Target, the ribonuclease P protein component from a Chitinophagales bacterium: MSTNPSSHHFTFKKQDRLCRKKLIDELFQKGSSFFIYPFKVQYLKKKLELQAPAQLLISVPAKIFSRAVDRNRIKRLIREAYRLNKPLLYESLKSTNQNLLIAFIYTSKNIEPFELVKSKIILIIKTLTEINAVVRKNNQ

Starting binder, a nanobody: DVQLVESGGGLVQPGGSLRLSCAASESIFSFNVMAWYRQGPGEQRELVAVITNRGDTNYADSVKGRFTISRDNAKNMVYLLMSNLRPEDTAVYYCNRPASEPWGQGTQVTVSS

Predicted structure:
């Protein structure tokens, strides 16, 4: 058994990361998108046999942020906001037996304050959760 | 800034049909999921239908099979074709990006004999 079950809800582990090239390609080829500044959000519903109901890719373009330190700082801000707020999305996906591939693409030219990043990630999660709530039931 | 204008509502008899329209600014429309919501008297606003920028659709169970959401990307328009209308479909209908503010004024749909 886990030593701290509540902390597992707020983690961001390998199972939460979108790393497989084939899935990433499919997300950008077949997925849908929306924009909530400073993010472009790409997403795709897909049946996955994985423990985590969603997998996230975070992209911070090198063309805008040439220094890796800056890109990693932005990625850390995004990851922190996501891991703290993903439980709402995960519960919705589990209850509807759905899986989701997601990319957050950072579009601001600035390292935005954490409170802005957090507020927008919360809005994105709420948006994805609402999209999932309208999803057709599994008609078995 | 979000500009959303809903139209096409009216008074209709049970079993009738209406087509609602939503004009949205290009900055909101071109890359976004669009949705229709409705709010009946004394009720919370509820999500009715969703359409992705690629045209994939999803519906609330209460309207599935009767309502059809569609979009015209060239005109930045979203539509809701409502068929076989029932008195419980009476509401103000709104379009928006999911989980977004502000809302437009909406368009009133009234289904009564």
């Amino acid at each position: 058994m886990s030593t701290n079950p509540s902390s597992h809800h707020f983690t961001f582990k390998k199972q939460d990361r979108l790393c497989r090239k084939k899935l990433i390609d499919e997300l950008f080829q077949k997925g849908s998108s929306f924009f909530i500044y400073p993010f472009k959000v790409q997403y795709l519903k897909k049946k996955l046999e994985l423990q985590a109901p969603a997998q996230l890719l975070i992209s911070v373009p090198a063309k805008i942020f040439s220094r890796a330190v800056d890109r990693n700082r932005i990625k850390r801000l995004i990851r922190e906001a996501y891991r703290l707020n993903k439980p709402l999305l995960y519960e919705s996906l589990k209850s509807t037996n759905q899986n989701l591939l997601i990319a957050f693409i950072y579009t601001s030219k600035n390292i935005e304050p954490f409170e802005l990043v957090k507020s927008k990630i919360i809005l994105i999660i709420k948006t994805l959760t609402e999209i999932n709530a309208v999803v057709r039931k599994n008609n078995q | 800034d979000v500009q959303l204008v809903e139209s096409g509502g009216g008074l209709v008899q049970p079993g009738g049909s209406l087509r609602l329209s939503c004009a949205a600014s290009e900055s909101i429309f071109s890359f976004n999921v669009m949705a229709w919501y409705r709010q009946g008297p004394g009720e919370q606003r509820e999500l009715v239908a969703v359409i992705t920028n690629r045209g994939d659709t999803n519906y609330a169970d209460s309207v599935k099979g009767r309502f059809t959401i569609s979009r015209d990307n060239a005109k930045n328009m979203v539509y809701l074709l409502m068929s076989n209308l029932r008195p419980e479909d009476t509401a103000v209908y709104y379009c928006n990006r999911p989980a977004s503010e502000p809302w437009g004024q909406g368009t009133q749909v009234t289904v009564s004999s």

The site pairs a target strand, S32 to I36, with a helix face running from L123 to N138. Target F34 and I131 offer nonpolar surface, while K45 and E130 carry charges. Numbering is sequential along each chain rather than by an antibody scheme, and substitutions always belong to the binder.

Every structure and every shift in binding here comes from computation, not experiment. The starting nanobody, our first running best, cannot be placed reliably on the target.

## Variant 1

Q: What does Y59T/P98L/A99M do across CDR2 and CDR3?

A: It gives a predicted loss. Neither it nor the start has a dependable pose, so contacts cannot explain why.

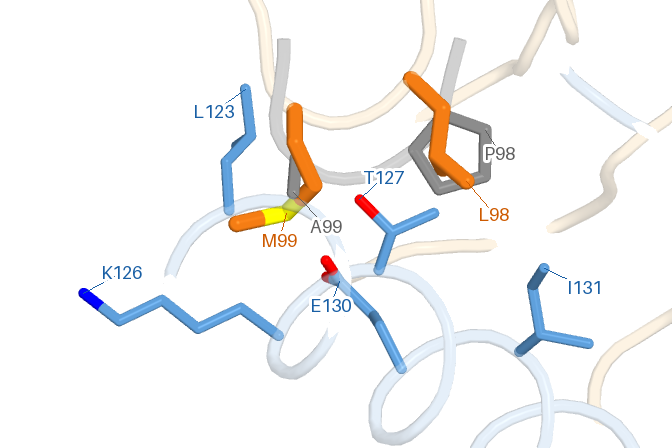
A99M and P98L near target T127 and E130, with old side chains gray, new ones orange and target residues blue. The close-ups each come from a single predicted structure, whose polar contacts are dashed; only those that persist from model to model count as bonds in the text.

## Variant 2

Q: What about F31I/N32W/R54W/Y59M, which adds two tryptophans?

A: This is expected to hurt. The extra nonpolar bulk in CDR1 and CDR2 leaves the placement uncertain.

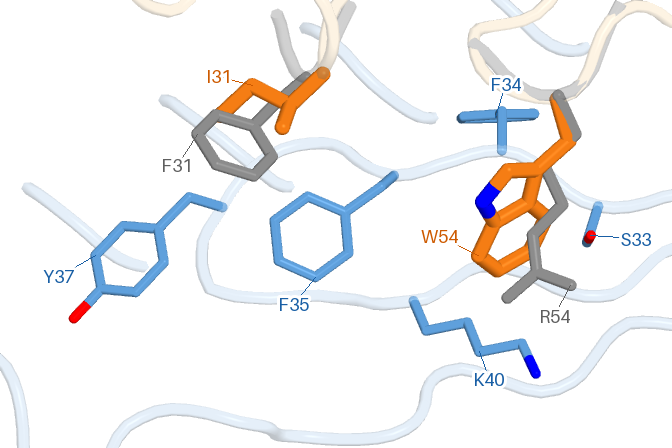
R54W and F31I near target F34 and F35, with the old binder overlaid on the new pose.

## Variant 3

Q: How does V50S fare alone?

A: Making this CDR2 residue small and polar is computed to be unfavorable, with no trustworthy contacts to interpret.

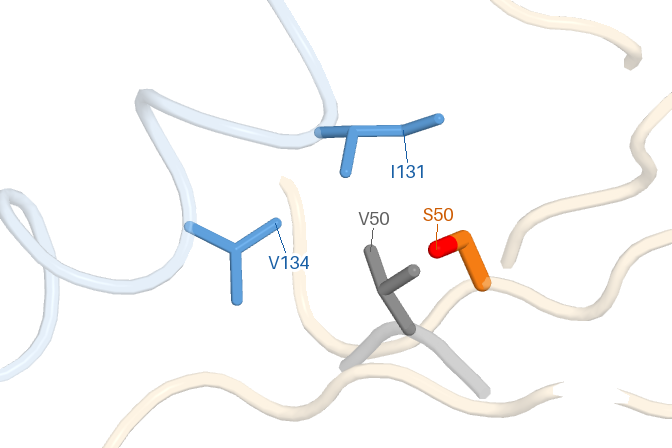
V50S beside target I131 and V134.

## Variant 4

Q: And A99Y, putting a ring into CDR3?

A: It is predicted to be damaging, and the pose remains unresolved.

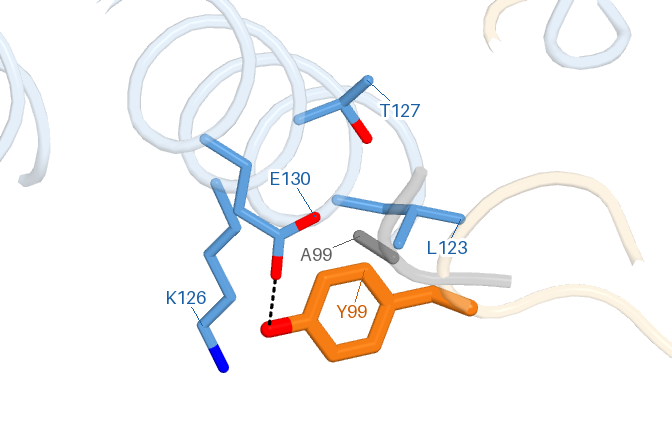
A99Y near target K126, T127 and E130.

## Variant 5

Q: Does T52S, removing one methyl from CDR2, matter?

A: It is predicted to be tolerated, changing little. The start remains the running best.

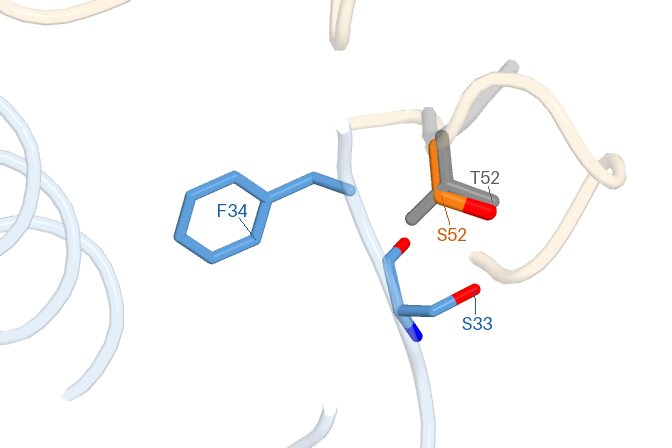
T52S near target S33 and F34, with the old binder overlaid on the new pose.

## Variant 6

Q: What happens when R54L removes a CDR2 charge?

A: We get a predicted gain and a new running best. The binder now adopts a definite pose, with L54 against target S33. A compact nonpolar side chain may settle there more easily than arginine.

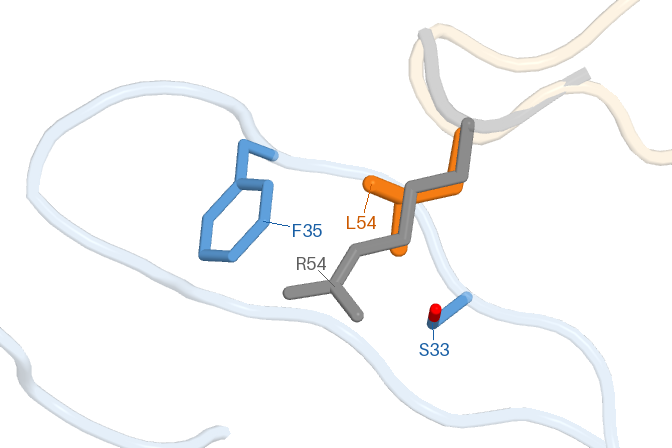
R54L near target S33 and F35, with the old binder overlaid on the new pose.

## Variant 7

Q: With L54 kept, what does V33P/N53D/D56N do?

A: It is expected to help and becomes the running best. In CDR1, P33 keeps valine's packing against target F34 and exchanges target T127 for I131. Binder N53 hydrogen-bonds to the target F35 backbone; D53 instead bonds to target S32 and S33, whose hydroxyls suit a carboxylate. Binder N56 gives up aspartate's bonds to those serines.

The pose shifts: binder L54 meets target S32, binder N58 bonds to the target I131 backbone, and binder T52 leaves target F34. No single substitution can claim the credit.

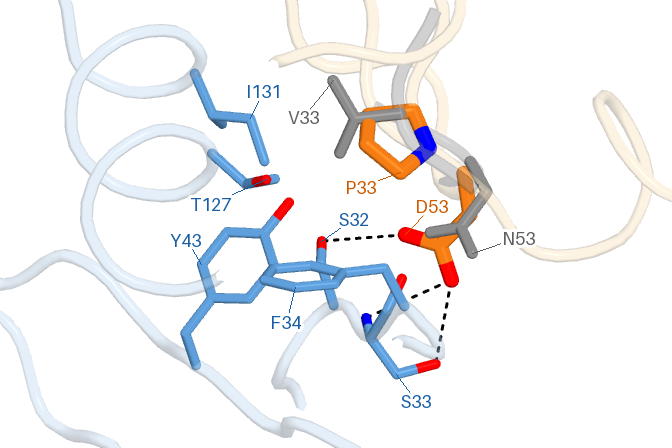
V33P and N53D near target S32, S33, F34 and I131, with the old binder overlaid on the new pose.

## Variant 8

Q: What follows from F31Y/T52A/N58Y?

A: A large predicted loss follows, and the pose becomes uncertain. Binder F31 and T52 only graze the target beforehand, so disrupting N58's bond to the target I131 backbone is one plausible cause.

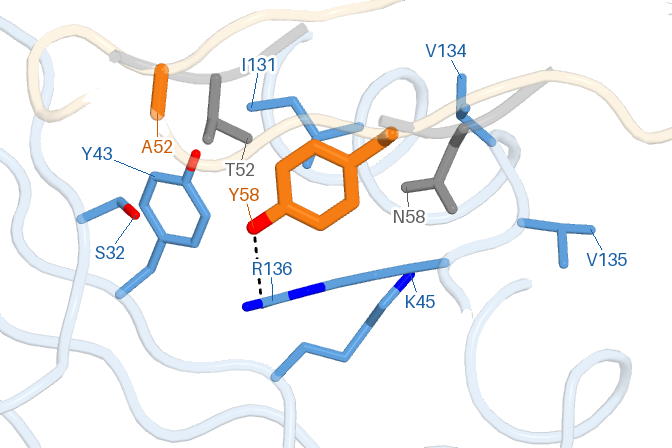
N58Y and T52A near target S32, K45 and I131.

## Variant 9

Q: How about F31H/T57S/A99P, one substitution per loop?

A: It is computed to be strongly unfavorable. Binder A99 hydrogen-bonds through its backbone to target E130; proline, lacking an amide hydrogen, loses that bond despite added packing against target L123. Binder N58 also loses its bond, and P98 its packing against target T127. Contacts at binder positions 31 and 57 change little, making proline the likeliest cause.

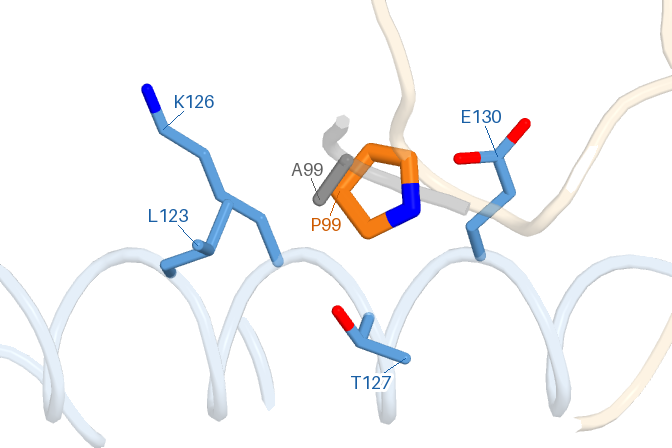
A99P among target L123, K126, T127 and E130.

## Variant 10

Q: Where does V50I/L54I/P98R lead?

A: It is expected to hurt badly, leaving no reliable pose. All three replaced residues pack against the target, with P98 on the helix at T127 and E130. A long, flexible arginine may fit poorly there, though its effect is not isolated.

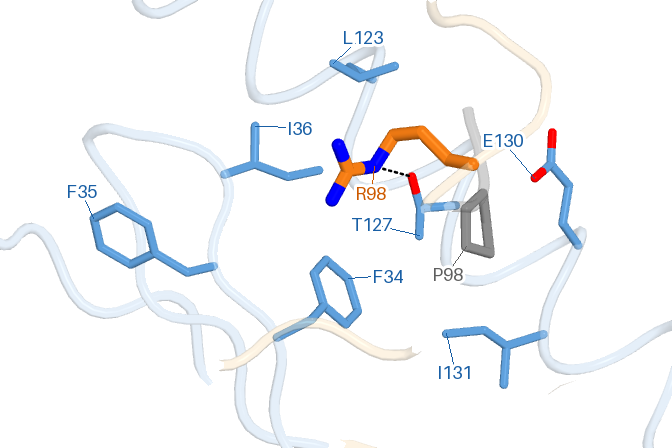
P98R near target F34, T127, E130 and I131.

## Variant 11

Q: What if arginine returns, in T52S/L54R/N58D/S100G?

A: The combination is predicted to be advantageous, and all four substitutions carry forward. Binder S52 hydrogen-bonds to target S32, which threonine only brushes. R54 goes beyond leucine's packing to bond with the backbone of target Q29, K30 and G31, where carbonyls suit arginine's donors. D58 trades asparagine's backbone bond for a salt bridge with target K45 and packing against V135. Binder position 100 still makes no steady contact.

Meanwhile, binder P98 packs against target I131 instead of E130, and binder V50 loosens from I131. Compared with variants 5 and 6, this suggests that a residue's value depends on its neighbors and the pose.

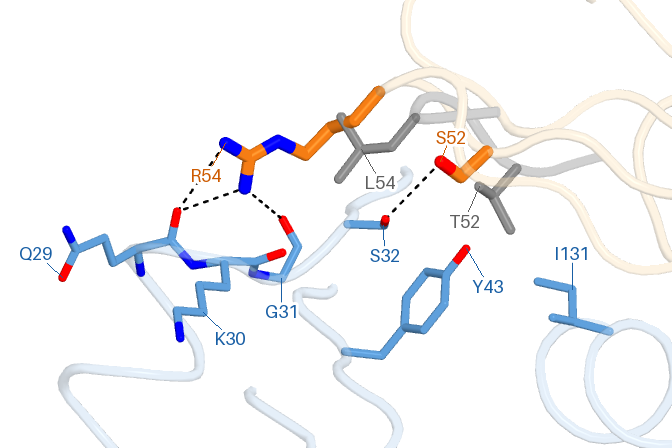
L54R and T52S near target Q29, K30, G31 and S32.

## Variant 12

Q: What does removing a CDR1 side chain with F31G do?

A: It is computed to be favorable, so glycine joins the running best. Both residues merely skim target S33 to F35, and binder D58 loses its packing against target V135, so contacts do not explain the result. Glycine might let the loop relax.

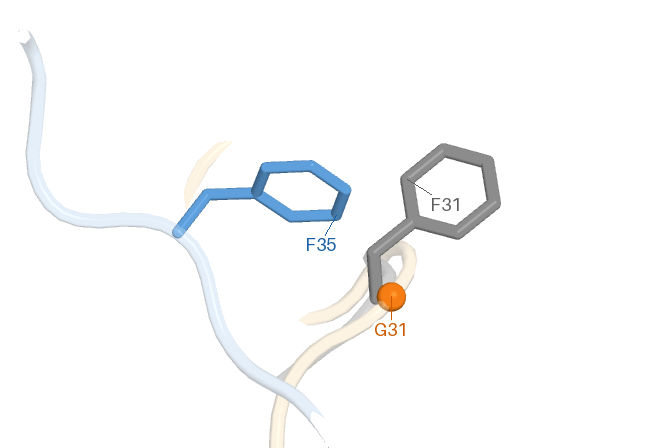
F31G beside target F35.

## Variant 13

Q: How does the more hydrophobic S52L/Y59M/R97L fare?

A: It is predicted to be very damaging, and the binder's placement becomes unclear. Leucine side chains cannot reproduce the hydrogen bonds from binder S52 to target S32 or binder R97 to the target F35 backbone, which probably contributes.

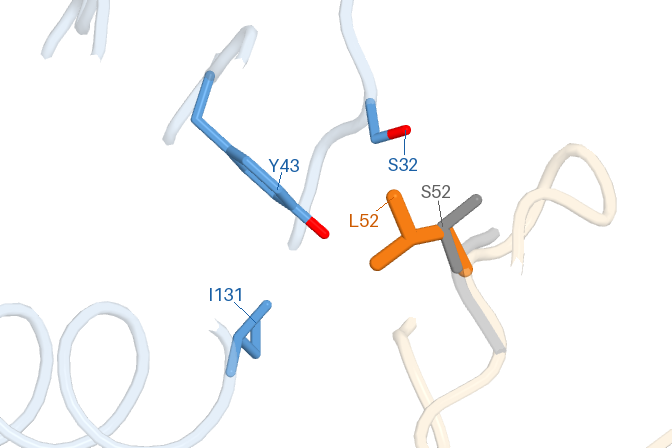
S52L near target S32, Y43 and I131, with the variant overlaid on the earlier pose.

## Variant 14

Q: And dropping a hydroxyl with Y59F?

A: Predicted binding is about unchanged, and the running best keeps tyrosine. Either ring only brushes target V134, suggesting that the hydroxyl adds little.

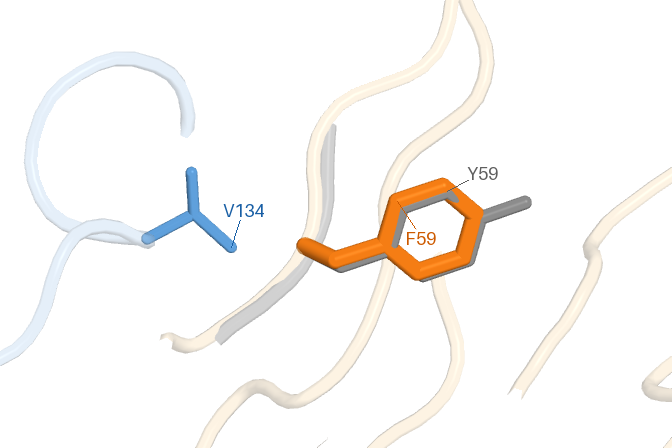
Y59F beside target V134.

## Variant 15

Q: What should we expect from S30A/R54L/P98A/A99S?

A: The predicted loss is large, with no settled pose. L54 cannot make arginine's side-chain bonds to the backbone of target Q29 and G31. Replacing binder P98 and A99 may also weaken packing along target K126, T127 and I131.

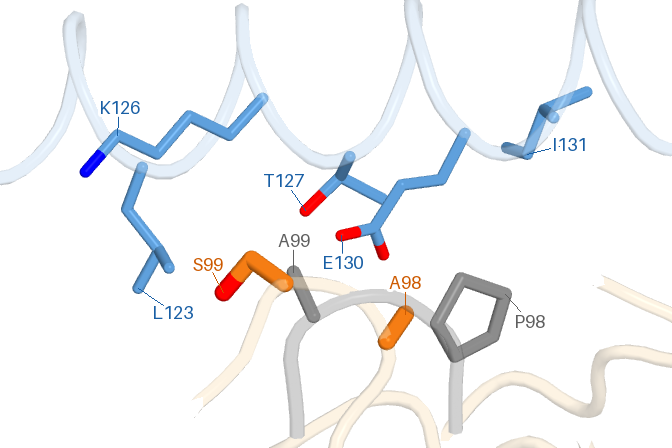
A99S and P98A near target K126, T127 and I131.

## Variant 16

Q: What comes of G31F/V50I/Y59R/R97Q?

A: It is computed to be highly unfavorable. Binder F31 and I50 gain packing against target F35 and I131 respectively, while R59 stays peripheral. But Q97 loses arginine's bond to the target F35 backbone, perhaps through shorter reach. Added packing apparently cannot offset the combination's costs, which may include undoing F31G.

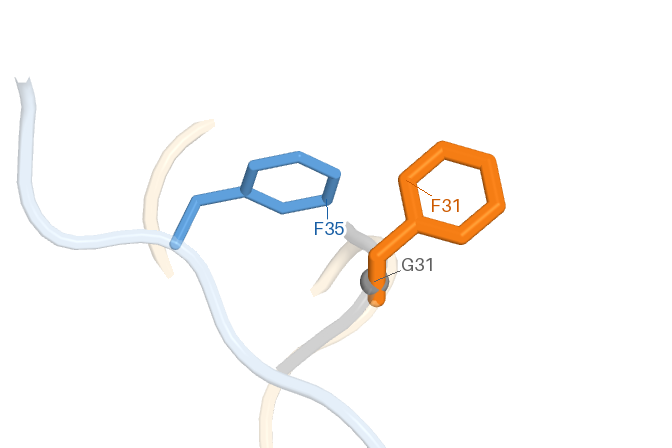
G31F beside target F35.

## Variant 17

Q: What does N32I/P33S/D58E do?

A: It is expected to hurt greatly, and no dependable pose remains. Three contacts are at stake: binder N32's bond to the target F35 backbone, P33's packing against target F34 and I131, and D58's salt bridge with target K45. Glutamate keeps the charge but changes the reach; the three effects cannot be separated.

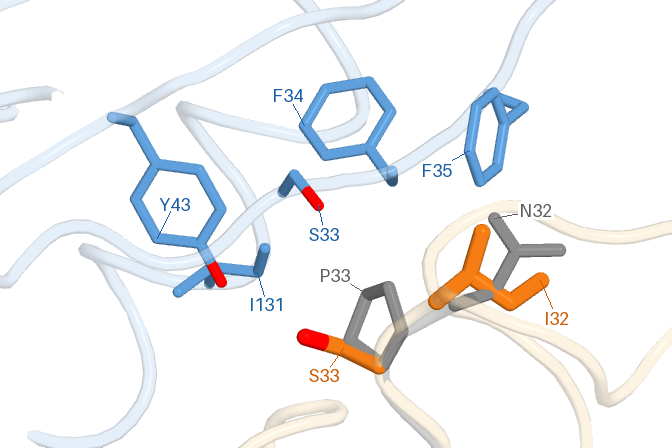
P33S and N32I near target F34, F35 and I131, with the variant overlaid on the earlier pose.

## Variant 18

Q: How does S52A/Y59R/R97H/P98G compare?

A: It brings a large predicted loss and an uncertain pose. Alanine lacks the hydroxyl that bonds to target S32, histidine lacks arginine's reach toward target F35, and glycine lacks the ring resting on target T127 and I131. Any of these could contribute.

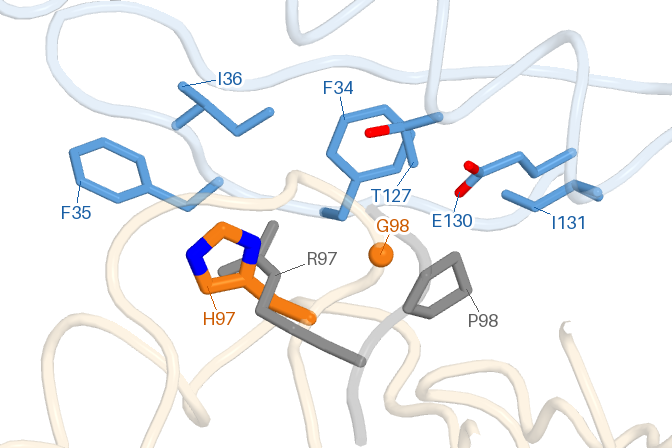
P98G and R97H near target F35, T127 and I131.

## What the target wants

Variant 12 is the overall best, a large predicted gain over the start with a confidently modelled interface. It carries F31G/V33P/T52S/N53D/D56N/N58D/S100G, with position 54 back at arginine.

Final sequence: DVQLVESGGGLVQPGGSLRLSCAASESIFSGNPMAWYRQGPGEQRELVAVISDRGNTDYADSVKGRFTISRDNAKNMVYLLMSNLRPEDTAVYYCNRPAGEPWGQGTQVTVSS

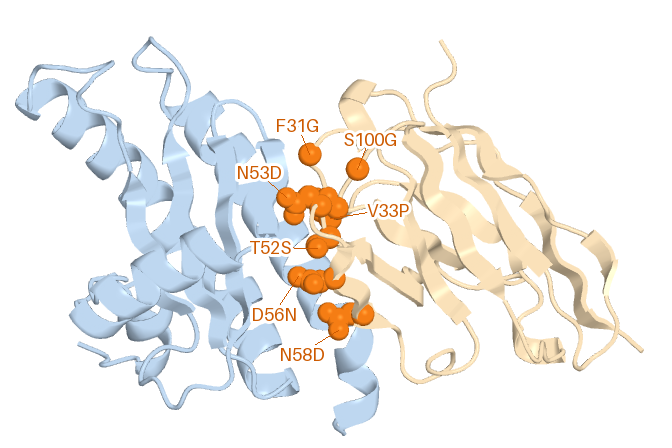
The whole final complex, with the target pale blue, the binder pale orange and side chains that differ from the start as orange spheres.

Along the target strand and the residues just before it, the predictions favor hydrogen-bonding side chains: short polar S52 and D53 for the target serines, N32 and R97 for the target F35 backbone, and long R54 for the backbone of target Q29 and G31. An acidic binder D58 complements target K45.

Toward the helix, they favor compact nonpolar residues: binder P33 against target F34 and I131, P98 against target T127 and I131, and A99, with its backbone free to bond to target E130. The binder framework contributes too, with Y37 bonding to target E130, L47 packing against target E130 and V134, and D61 against target N138.

The predictions also prefer glycine over phenylalanine at binder position 31 and accept tyrosine or phenylalanine at 59. They argue against replacing the hydrogen-bonding network with hydrophobic residues, removing the two prolines, or putting proline at 99, though those warnings rest on combined substitutions.